# Side-chain swaps in a minibinder against GrpE

The target was protein GrpE from Marinimicrobia bacterium.

Target sequence: MCADKVKNTSNDDIKQNGVQKKKDTMKSKPKAKDKKPGLKEQIGVLEDKYLRLKAEFDNFRRRKDKEVIQYLEYDGLQFIENILPIVDDFDRMLHATEKSDKGGNQDSIKEGAEMVYQKLVRFLADSEVKSFGETGEILNADLHDAMMTKTEVKRKDGEILEVFEKGYRYKDKVIRHAKVIVNKK

Starting binder: MYVLPLRVGDEEYEILVPTDGDPSEDDAEEGRRIVRDPLEAYDDEDLQLAALRRAIERVARLLR

A model of the two together, with the target as the first chain:
Amino acid sequence: MCADKVKNTSNDDIKQNGVQKKKDTMKSKPKAKDKKPGLKEQIGVLEDKYLRLKAEFDNFRRRKDKEVIQYLEYDGLQFIENILPIVDDFDRMLHATEKSDKGGNQDSIKEGAEMVYQKLVRFLADSEVKSFGETGEILNADLHDAMMTKTEVKRKDGEILEVFEKGYRYKDKVIRHAKVIVNKK
Amino acid sequence: MYVLPLRVGDEEYEILVPTDGDPSEDDAEEGRRIVRDPLEAYDDEDLQLAALRRAIERVARLLR
Repeated sequence: MCADKVKNTSNDDIKQNGVQKKKDTMKSKPKAKDKKPGLKEQIGVLEDKYLRLKAEFDNFRRRKDKEVIQYLEYDGLQFIENILPIVDDFDRMLHATEKSDKGGNQDSIKEGAEMVYQKLVRFLADSEVKSFGETGEILNADLHDAMMTKTEVKRKDGEILEVFEKGYRYKDKVIRHAKVIVNKK
Repeated sequence: MYVLPLRVGDEEYEILVPTDGDPSEDDAEEGRRIVRDPLEAYDDEDLQLAALRRAIERVARLLR
């Protein structure tokens, strides 16, 4: 009789952990004093418990799936906020180019582009993201995808001649392969 | 691996496309058309090569 009759003032307390677990129906045993359930009744009780448990599990799964989706959405927001200063610097560099009707100084544009690039490289390095796949490297199927070949007599067989995209890795995990043009002799 | 020869400017390249088998003649012809589009859309070799990367990926999806 652990009915803490706290007066049931807080009766509707569905105290669960974000999952709606209705409990009151799970304690129906004490009322069966007038009669012994037969096999048919026991099967019905088990079926009701099964359906209720299944419904609770399905509701829990749905809620958990929504929580994961929300985490994925907000996880990207911080990353976006950290990138915006780099976008601002690039935007300013482009506007400086447009204001110089003729030319802006090519060295000024190059310097601005290099500064933005350095900020991005530093941001990636601070996040333990490093690039690979530069000219001169030898093709490695774990790191590079050869998209095209060309023949250069003075270079090594399998040497990367040009880079479409650098590859990147996070710590020891390859995020993407480099996409390259390789020498084929 | 399906190999497409291609000329960009004065340089000759071979495009490497992973495939599960020999493509049909229609798919092979469409693949050649897809990689030629960047050469016709741009006069600048650097832009042609940059666009070729995306074209090669489209051909890979076609020939898969």

All interfaces described here were generated by a model, and the effects on binding were predicted from them, not measured.

## The binder's two helices and second strand

Round 1 made the swap Leu39Ile in the binder's first helix, where the leucine had no consistent contact with the target. The variant ranked better than the starting design and became the current lead. Ile39 only grazed target Met148, but the binder's second strand shifted its contacts. Binder Glu12 gained a backbone hydrogen bond with target Thr151, and binder Glu14 gained further hydrogen bonding to target Thr149. Meanwhile, binder Tyr13, Ile15 and Leu16 lost packing against target Ile181, Met148 and Thr149, respectively. The benefit was probably indirect, coming from better pairing between the binder and target strands.

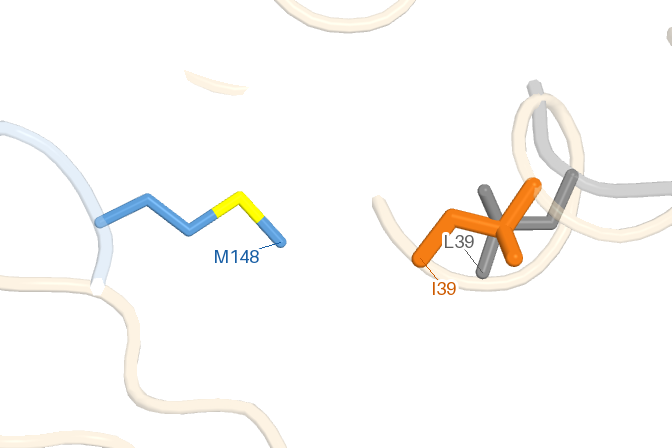
Leu39Ile near target Met148, with the old side chain in gray, the new one in orange and the target in blue. These views use one predicted model apiece and draw its polar contacts as dashes; the text counts only contacts that most of the models share.

Round 2 combined Glu11Asp, Tyr13Leu, Glu14Val and Leu16Met on that binder strand. Glu11 had formed a salt bridge with target Lys150, and Tyr13 had rested against target Met148 and Lys150. Glu14 had bonded to target Thr149 and paired with target Lys184, while Leu16 had covered target Ala146 and Met147. This design scored far below the current lead and was dropped. The model could not place it reliably, so its contacts were unknown. Shortening one acid, removing another and reshaping two packing residues may together have been too disruptive.

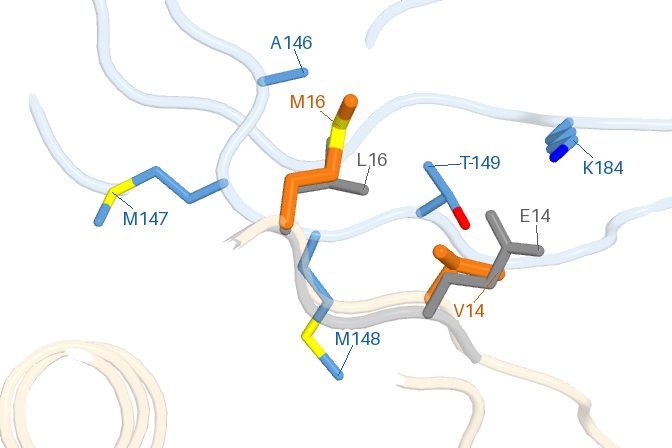
Glu14Val and Leu16Met laid onto the earlier design's pose, beside target Ala146, Met147, Met148, Thr149 and Lys184.

Round 3 tried Arg53Phe in the binder's second helix. The arginine had lain against target Phe164 and formed a salt bridge with target Glu165, although it was also near the like-charged target Lys179. The swap was predicted to bind worse and was not kept. Phe53 touched all of those residues and target Met147, but the salt bridge was gone, along with the strand hydrogen bonds gained in round 1. In this setting, the broader packing apparently did not make up for those losses.

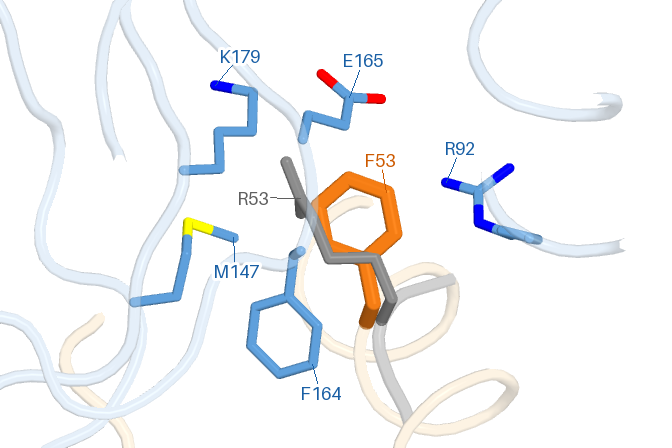
Arg53Phe among target Met147, Phe164, Glu165 and Lys179.

## The pairing strand and binder position 57

Round 4 introduced Glu11Gln, Glu12Tyr, Glu14Lys and Leu16Val. In the current lead, binder Glu11 and Glu14 had paired with target Lys150 and Lys184, Glu12 had bonded to the backbone of target Thr151, and Leu16 had covered target Ala146 and Met147. The result ranked far worse, and the swaps were discarded. Both salt bridges and the Thr151 bond disappeared. Lys14 and Val16 kept only their backbone bonds to target Thr149 and Met147, and binder Leu49 and Leu52 came away from target Phe164. A lysine seemed poorly suited to a site facing Lys184, though no single swap could be blamed.

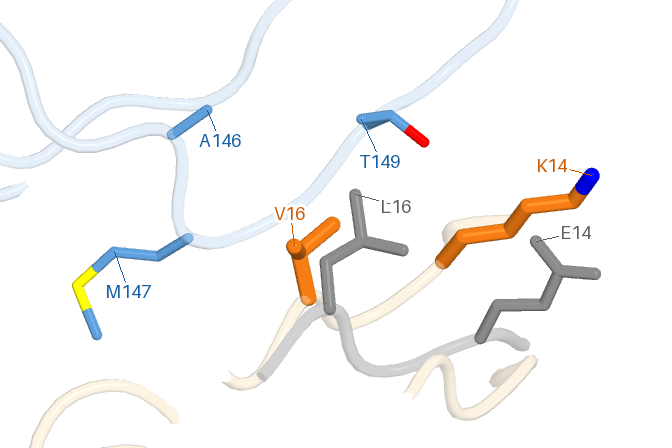
Glu14Lys and Leu16Val beside target Ala146, Met147 and Thr149.

In round 5, Ile15Val shortened a binder strand residue that had only brushed target Met147 and Met148. It scored below the current lead, so the isoleucine stayed. Val15 actually made firmer contact with Met148, but the strand lost the hydrogen bonds from round 1 and recovered packing like that of the starting design. The smaller side chain may have let the strand settle into a less favorable position.

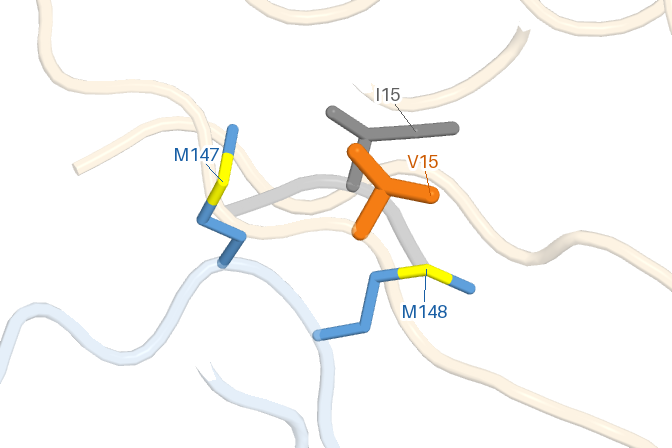
Ile15Val next to target Met147 and Met148.

Round 6 tested Glu11His. The binder's glutamate had formed a salt bridge with target Lys150 while lying close to the negative charge of target Glu152. The ranking was essentially unchanged, and the current lead was retained. His11 made only glancing contact with those target residues. Losing an attraction and a repulsion together may have roughly balanced out.

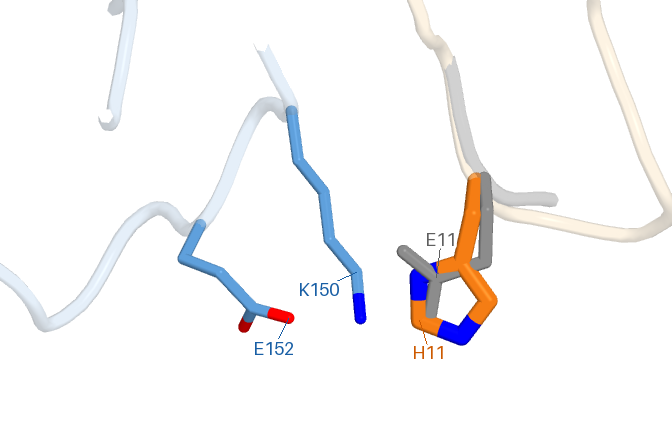
Glu11His near target Lys150 and Glu152.

Round 7 made Glu57Gln in the binder's second helix. This glutamate had no lasting target contact in the current lead, though it had paired with target Lys179 in the starting design. The variant was predicted to bind far worse and was set aside. Gln57 just reached target Glu165, and the strand again lost its round 1 hydrogen bonds. Removing a negative charge near Lys179 may have mattered, but the contacts did not explain so large a drop.

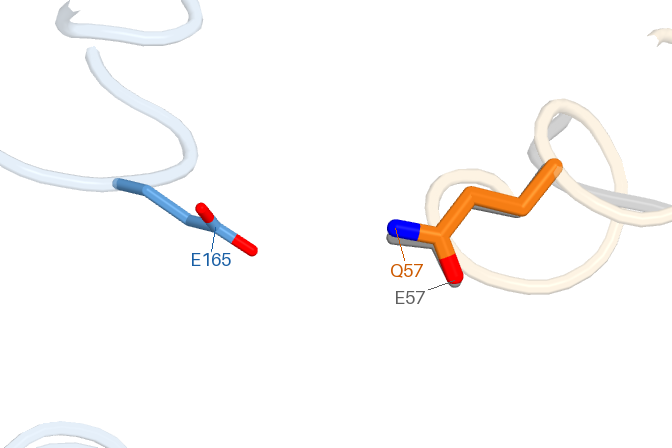
Glu57Gln beside target Glu165.

Round 8 swapped Glu12Asn at the binder position whose backbone had bonded to target Thr151. It ranked worse and was not carried forward. Asn12 only skimmed target Thr149 and Lys150, and the Thr151 bond was lost. Binder Glu14 also gave up some hydrogen bonding to Thr149 and its packing against target Lys184. Asparagine generally favors strands less than glutamate does, which may have loosened the pairing.

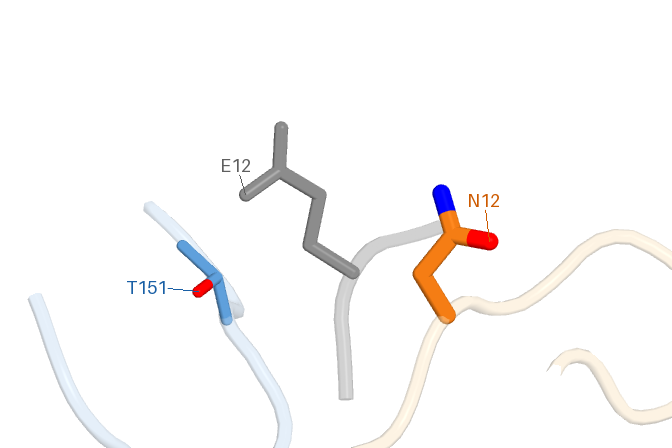
Glu12Asn with target Thr151.

## The binder helix over target Phe164

Round 9 introduced Leu49Lys in the binder's second helix, where the leucine had nestled against target Glu162 and Phe164. This scored below the current lead, and the leucine was kept. Lys49 still met Phe164 but lost contact with Glu162, forming no salt bridge despite the opposite charges. The strand's bond to target Thr151 also went. The lysine probably brought a charge into the interface without finding a partner for it.

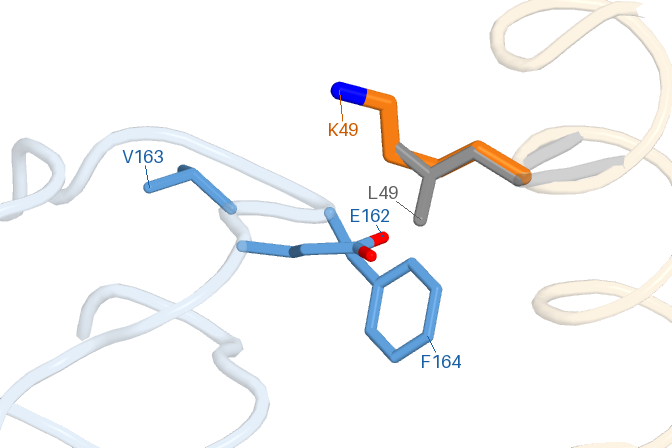
Leu49Lys beside target Glu162, Val163 and Phe164.

Round 10 tried Leu52Pro, one turn along the binder helix, at another leucine that had leaned on target Phe164. Predicted binding was far worse, and the swap was rejected. Pro52 still touched the ring, and binder Asp44 now reached target Lys99, but the strand lost hydrogen bonds to target Thr149 and Thr151. Proline lacks the amide hydrogen needed within a helix, so it may have distorted this part of the binder.

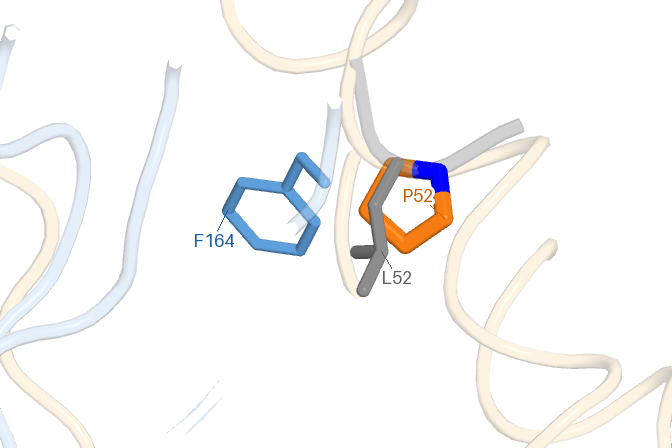
Leu52Pro against target Phe164.

Round 11 replaced the same Phe164-facing binder leucine through Leu52Thr. The variant ranked worse, leaving the current lead in place. Thr52 maintained the contact with target Phe164, yet hydrogen bonds from the strand to target Thr149 and Thr151 were again lost. Threonine and proline are both smaller than leucine and less suited to a helix. Position 52 therefore seemed to need a well-fitting, helix-friendly hydrophobic residue, since merely touching the ring was not enough.

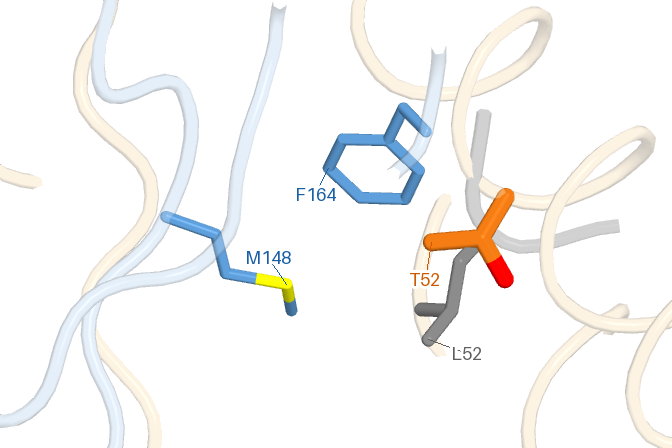
Leu52Thr near target Met148 and Phe164.

Round 12 combined Glu11Asp, Glu14Ile, Leu49Phe and Leu52His. The binder's glutamates had paired with target Lys150 and Lys184, and both leucines had rested on target Phe164. The design scored far below the current lead and was abandoned. No dependable binding arrangement emerged from the model. Altering the strand's charge pairs and the helix's packing at once may have weakened both footholds, but the individual effects could not be separated.

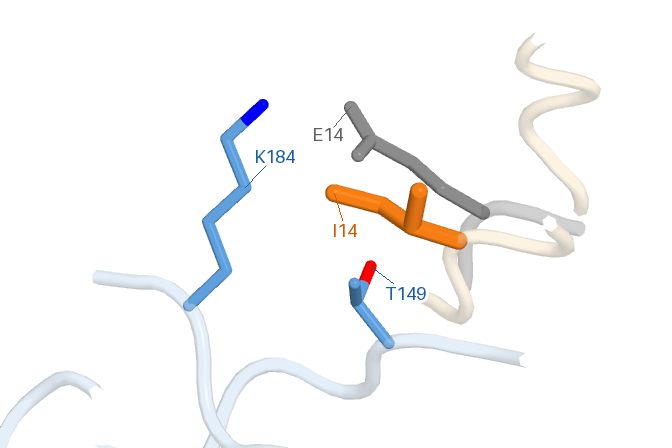
Glu14Ile laid onto the earlier design's pose, beside target Thr149 and Lys184.

Round 13 made Gln48Arg, Arg53Phe, Ile56Val and Ala60Phe along the binder's second helix. Gln48 and Ala60 had made no regular target contact. Arg53 had touched target Phe164 and paired with target Glu165, and Ile56 had lain against target Met147, Met148 and Phe164. This combination was predicted to bind better and became the current lead, with all four swaps carried forward. Phe53 spread across target Met147, Phe164, Glu165 and Lys179. Val56 stayed on both methionines, Phe60 added contact with Met147, and Arg48 remained uninvolved. Binder Ile15 and Leu16 regained packing while the strand's bond to target Thr151 survived.

The flexible, nonpolar side chain of target Met147 plausibly suited this cluster of hydrophobic partners. Because Arg53Phe alone had ranked worse, the gain seemed to depend on the accompanying swaps. The smaller Val56 may have made room for the rings, but no variant isolated that effect.

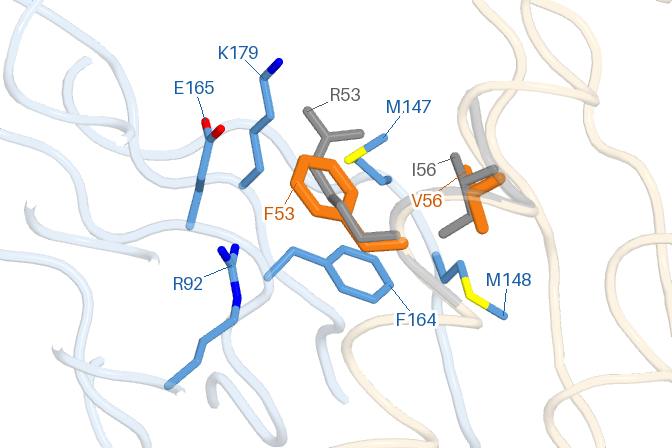
Arg53Phe and Ile56Val among target Met147, Met148, Phe164, Glu165 and Lys179.

## Contacts across the binder's strand and helix

Round 14 brought together Glu14Lys, Leu16Ala, Glu45Leu and Phe53Leu. Binder Glu14 had engaged target Thr149 and Lys184, and Leu16 had covered target Ala146, Met147 and Thr149. Glu45 had grazed target Lys99, while Phe53 had spanned the target patch around Met147 and Phe164. The variant ranked far worse, and none of the swaps was kept. Lys14 and Ala16 retained only backbone bonds, Leu53 lost target Met147 and Lys179, and the Thr151 bond disappeared. Leu45 reached target Glu162 and binder Glu57 paired with Lys179, but these gains apparently could not offset the lost Lys184 salt bridge and the thinner cover over Met147.

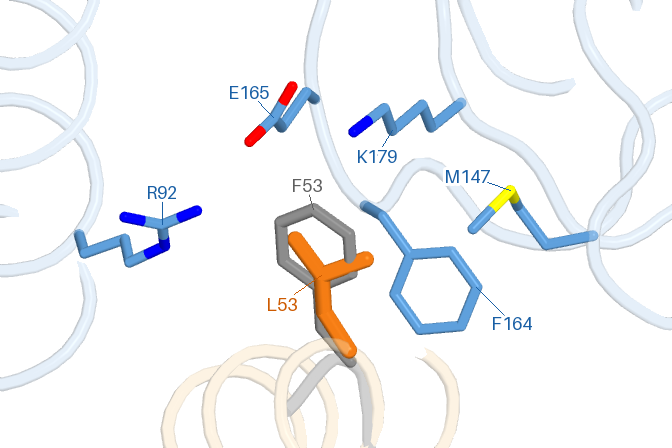
Phe53Leu among target Met147, Phe164, Glu165 and Lys179.

Round 15 tested Leu49Arg, replacing the binder leucine that had sat against target Glu162 and Phe164. It scored about level with the current lead and was not adopted. Arg49 kept the Phe164 contact and formed a salt bridge with Glu162, which the lysine in round 9 had not done. Arginine's longer reach may have let it pair its charge and so compensate for replacing the leucine, although the two swaps were made on different leads.

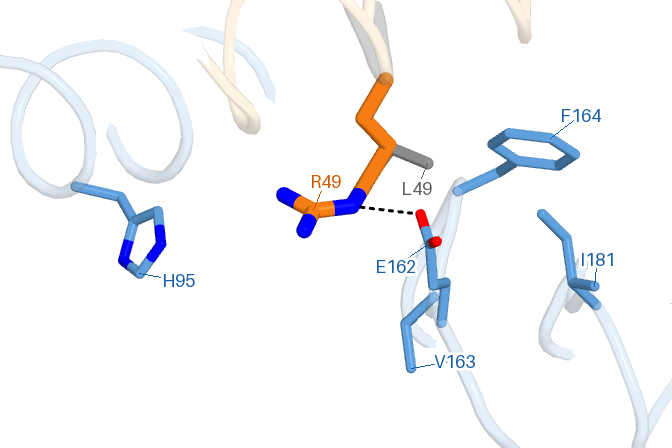
Leu49Arg near target His95, Glu162, Phe164 and Ile181.

Round 16 combined Glu12Tyr, Tyr13Val, Glu14Thr and Glu45Gly. Binder Glu12 had bonded to target Thr151, Tyr13 had rested on target Met148 and Lys150, Glu14 had engaged target Thr149 and Lys184, and Glu45 had brushed target Lys99. The design was predicted to bind worse and was passed over. Val13 and Gly45 kept roughly the earlier contacts, but Tyr12 lost the Thr151 bond and Thr14 held only the backbone bond to Thr149. Binder Glu11 lost its salt bridge too, and binder Val56 left Met148. The loss of polar contacts along the strand was a likely contributor.

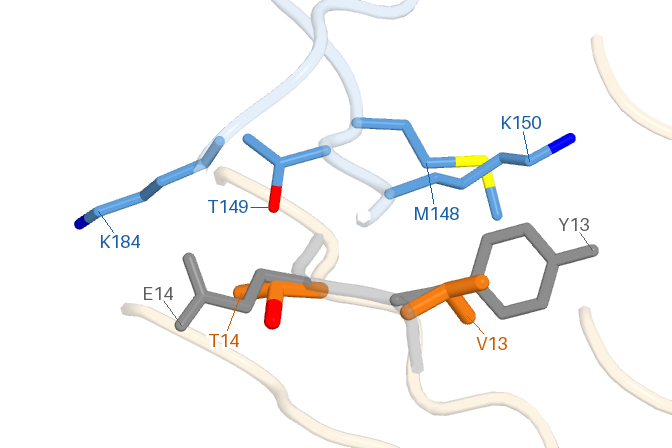
Glu14Thr and Tyr13Val beside target Met148, Thr149, Lys150 and Lys184.

## The flanks of the pairing strand

Round 17 made Val17Ala at a binder strand position with no persistent target contact. The ranking hardly moved, and the valine stayed. Ala17 was likewise out of contact, while packing against target Met148 passed from binder Ile15 to Leu16. This exchange between neighbors apparently cost little.

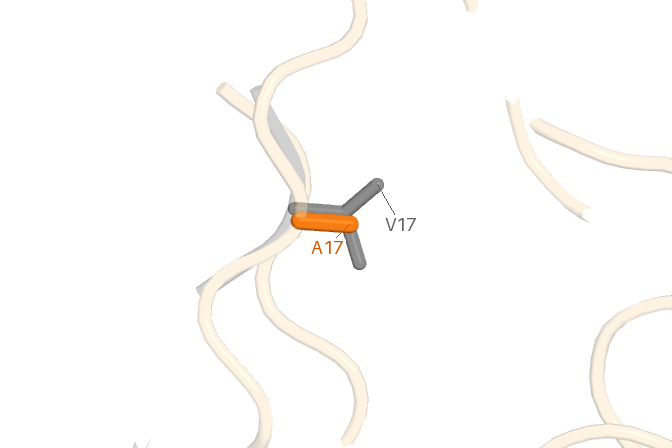
Val17Ala, with no target residue close enough to be drawn.

Round 18 tried Glu11His on the current lead, where the binder's glutamate had lain along target Lys150 and formed a salt bridge with it, close to target Glu152. The variant scored about the same and was not taken up. His11 kept the packing against Lys150 but had neither charge interaction. As in round 6, the attraction and repulsion may have nearly cancelled.

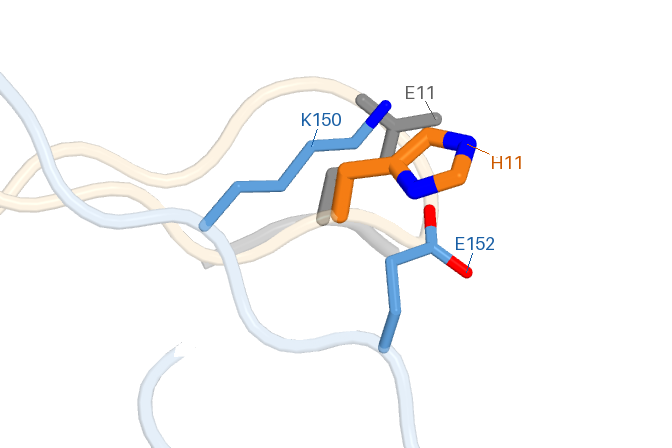
Glu11His beside target Lys150 and Glu152.

## What the target wants from a binder

The best design overall came from round 13 and carried Leu39Ile, Gln48Arg, Arg53Phe, Ile56Val and Ala60Phe. It ranked far better than the starting design, and its interface was predicted with confidence.

Final binder: MYVLPLRVGDEEYEILVPTDGDPSEDDAEEGRRIVRDPIEAYDDEDLRLAALFRAVERVFRLLR

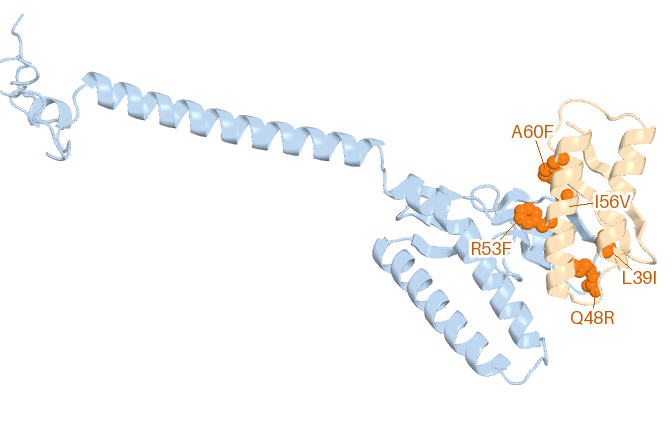
The whole final complex, with the target in pale blue, the binder in pale orange and the side chains that differ from the start as orange spheres.

The predictions favored a binder strand whose backbone paired with target Met147, Thr149 and Thr151 through binder positions 16, 14 and 12. Every modelled variant that lost the Thr151 bond ranked worse. The favored strand had glutamate at 12, glutamate at 14 facing target Lys184, and sizeable side chains at 13, 15 and 16 over the target stretch from Ala146 to Lys150. Evidence for positions 13, 14 and 16 came only from combined swaps. Position 11 accepted histidine, and position 17 accepted alanine.

On the helix, the predictions favored hydrophobic cover for target Met147, Met148 and Phe164. Leucine suited binder position 52, leucine or a charge-paired arginine suited 49, and Phe53, Val56 and Phe60 worked as part of a combined change. Binder Asp46 added a salt bridge with target Lys99. Binder Ile39 and Glu57 were also preferred despite little direct contact. The predictions argued against proline or threonine at 52, lysine at 49, asparagine at 12, valine at 15, glutamine at 57, phenylalanine at 53 on its own, and combinations that removed the acid at 14.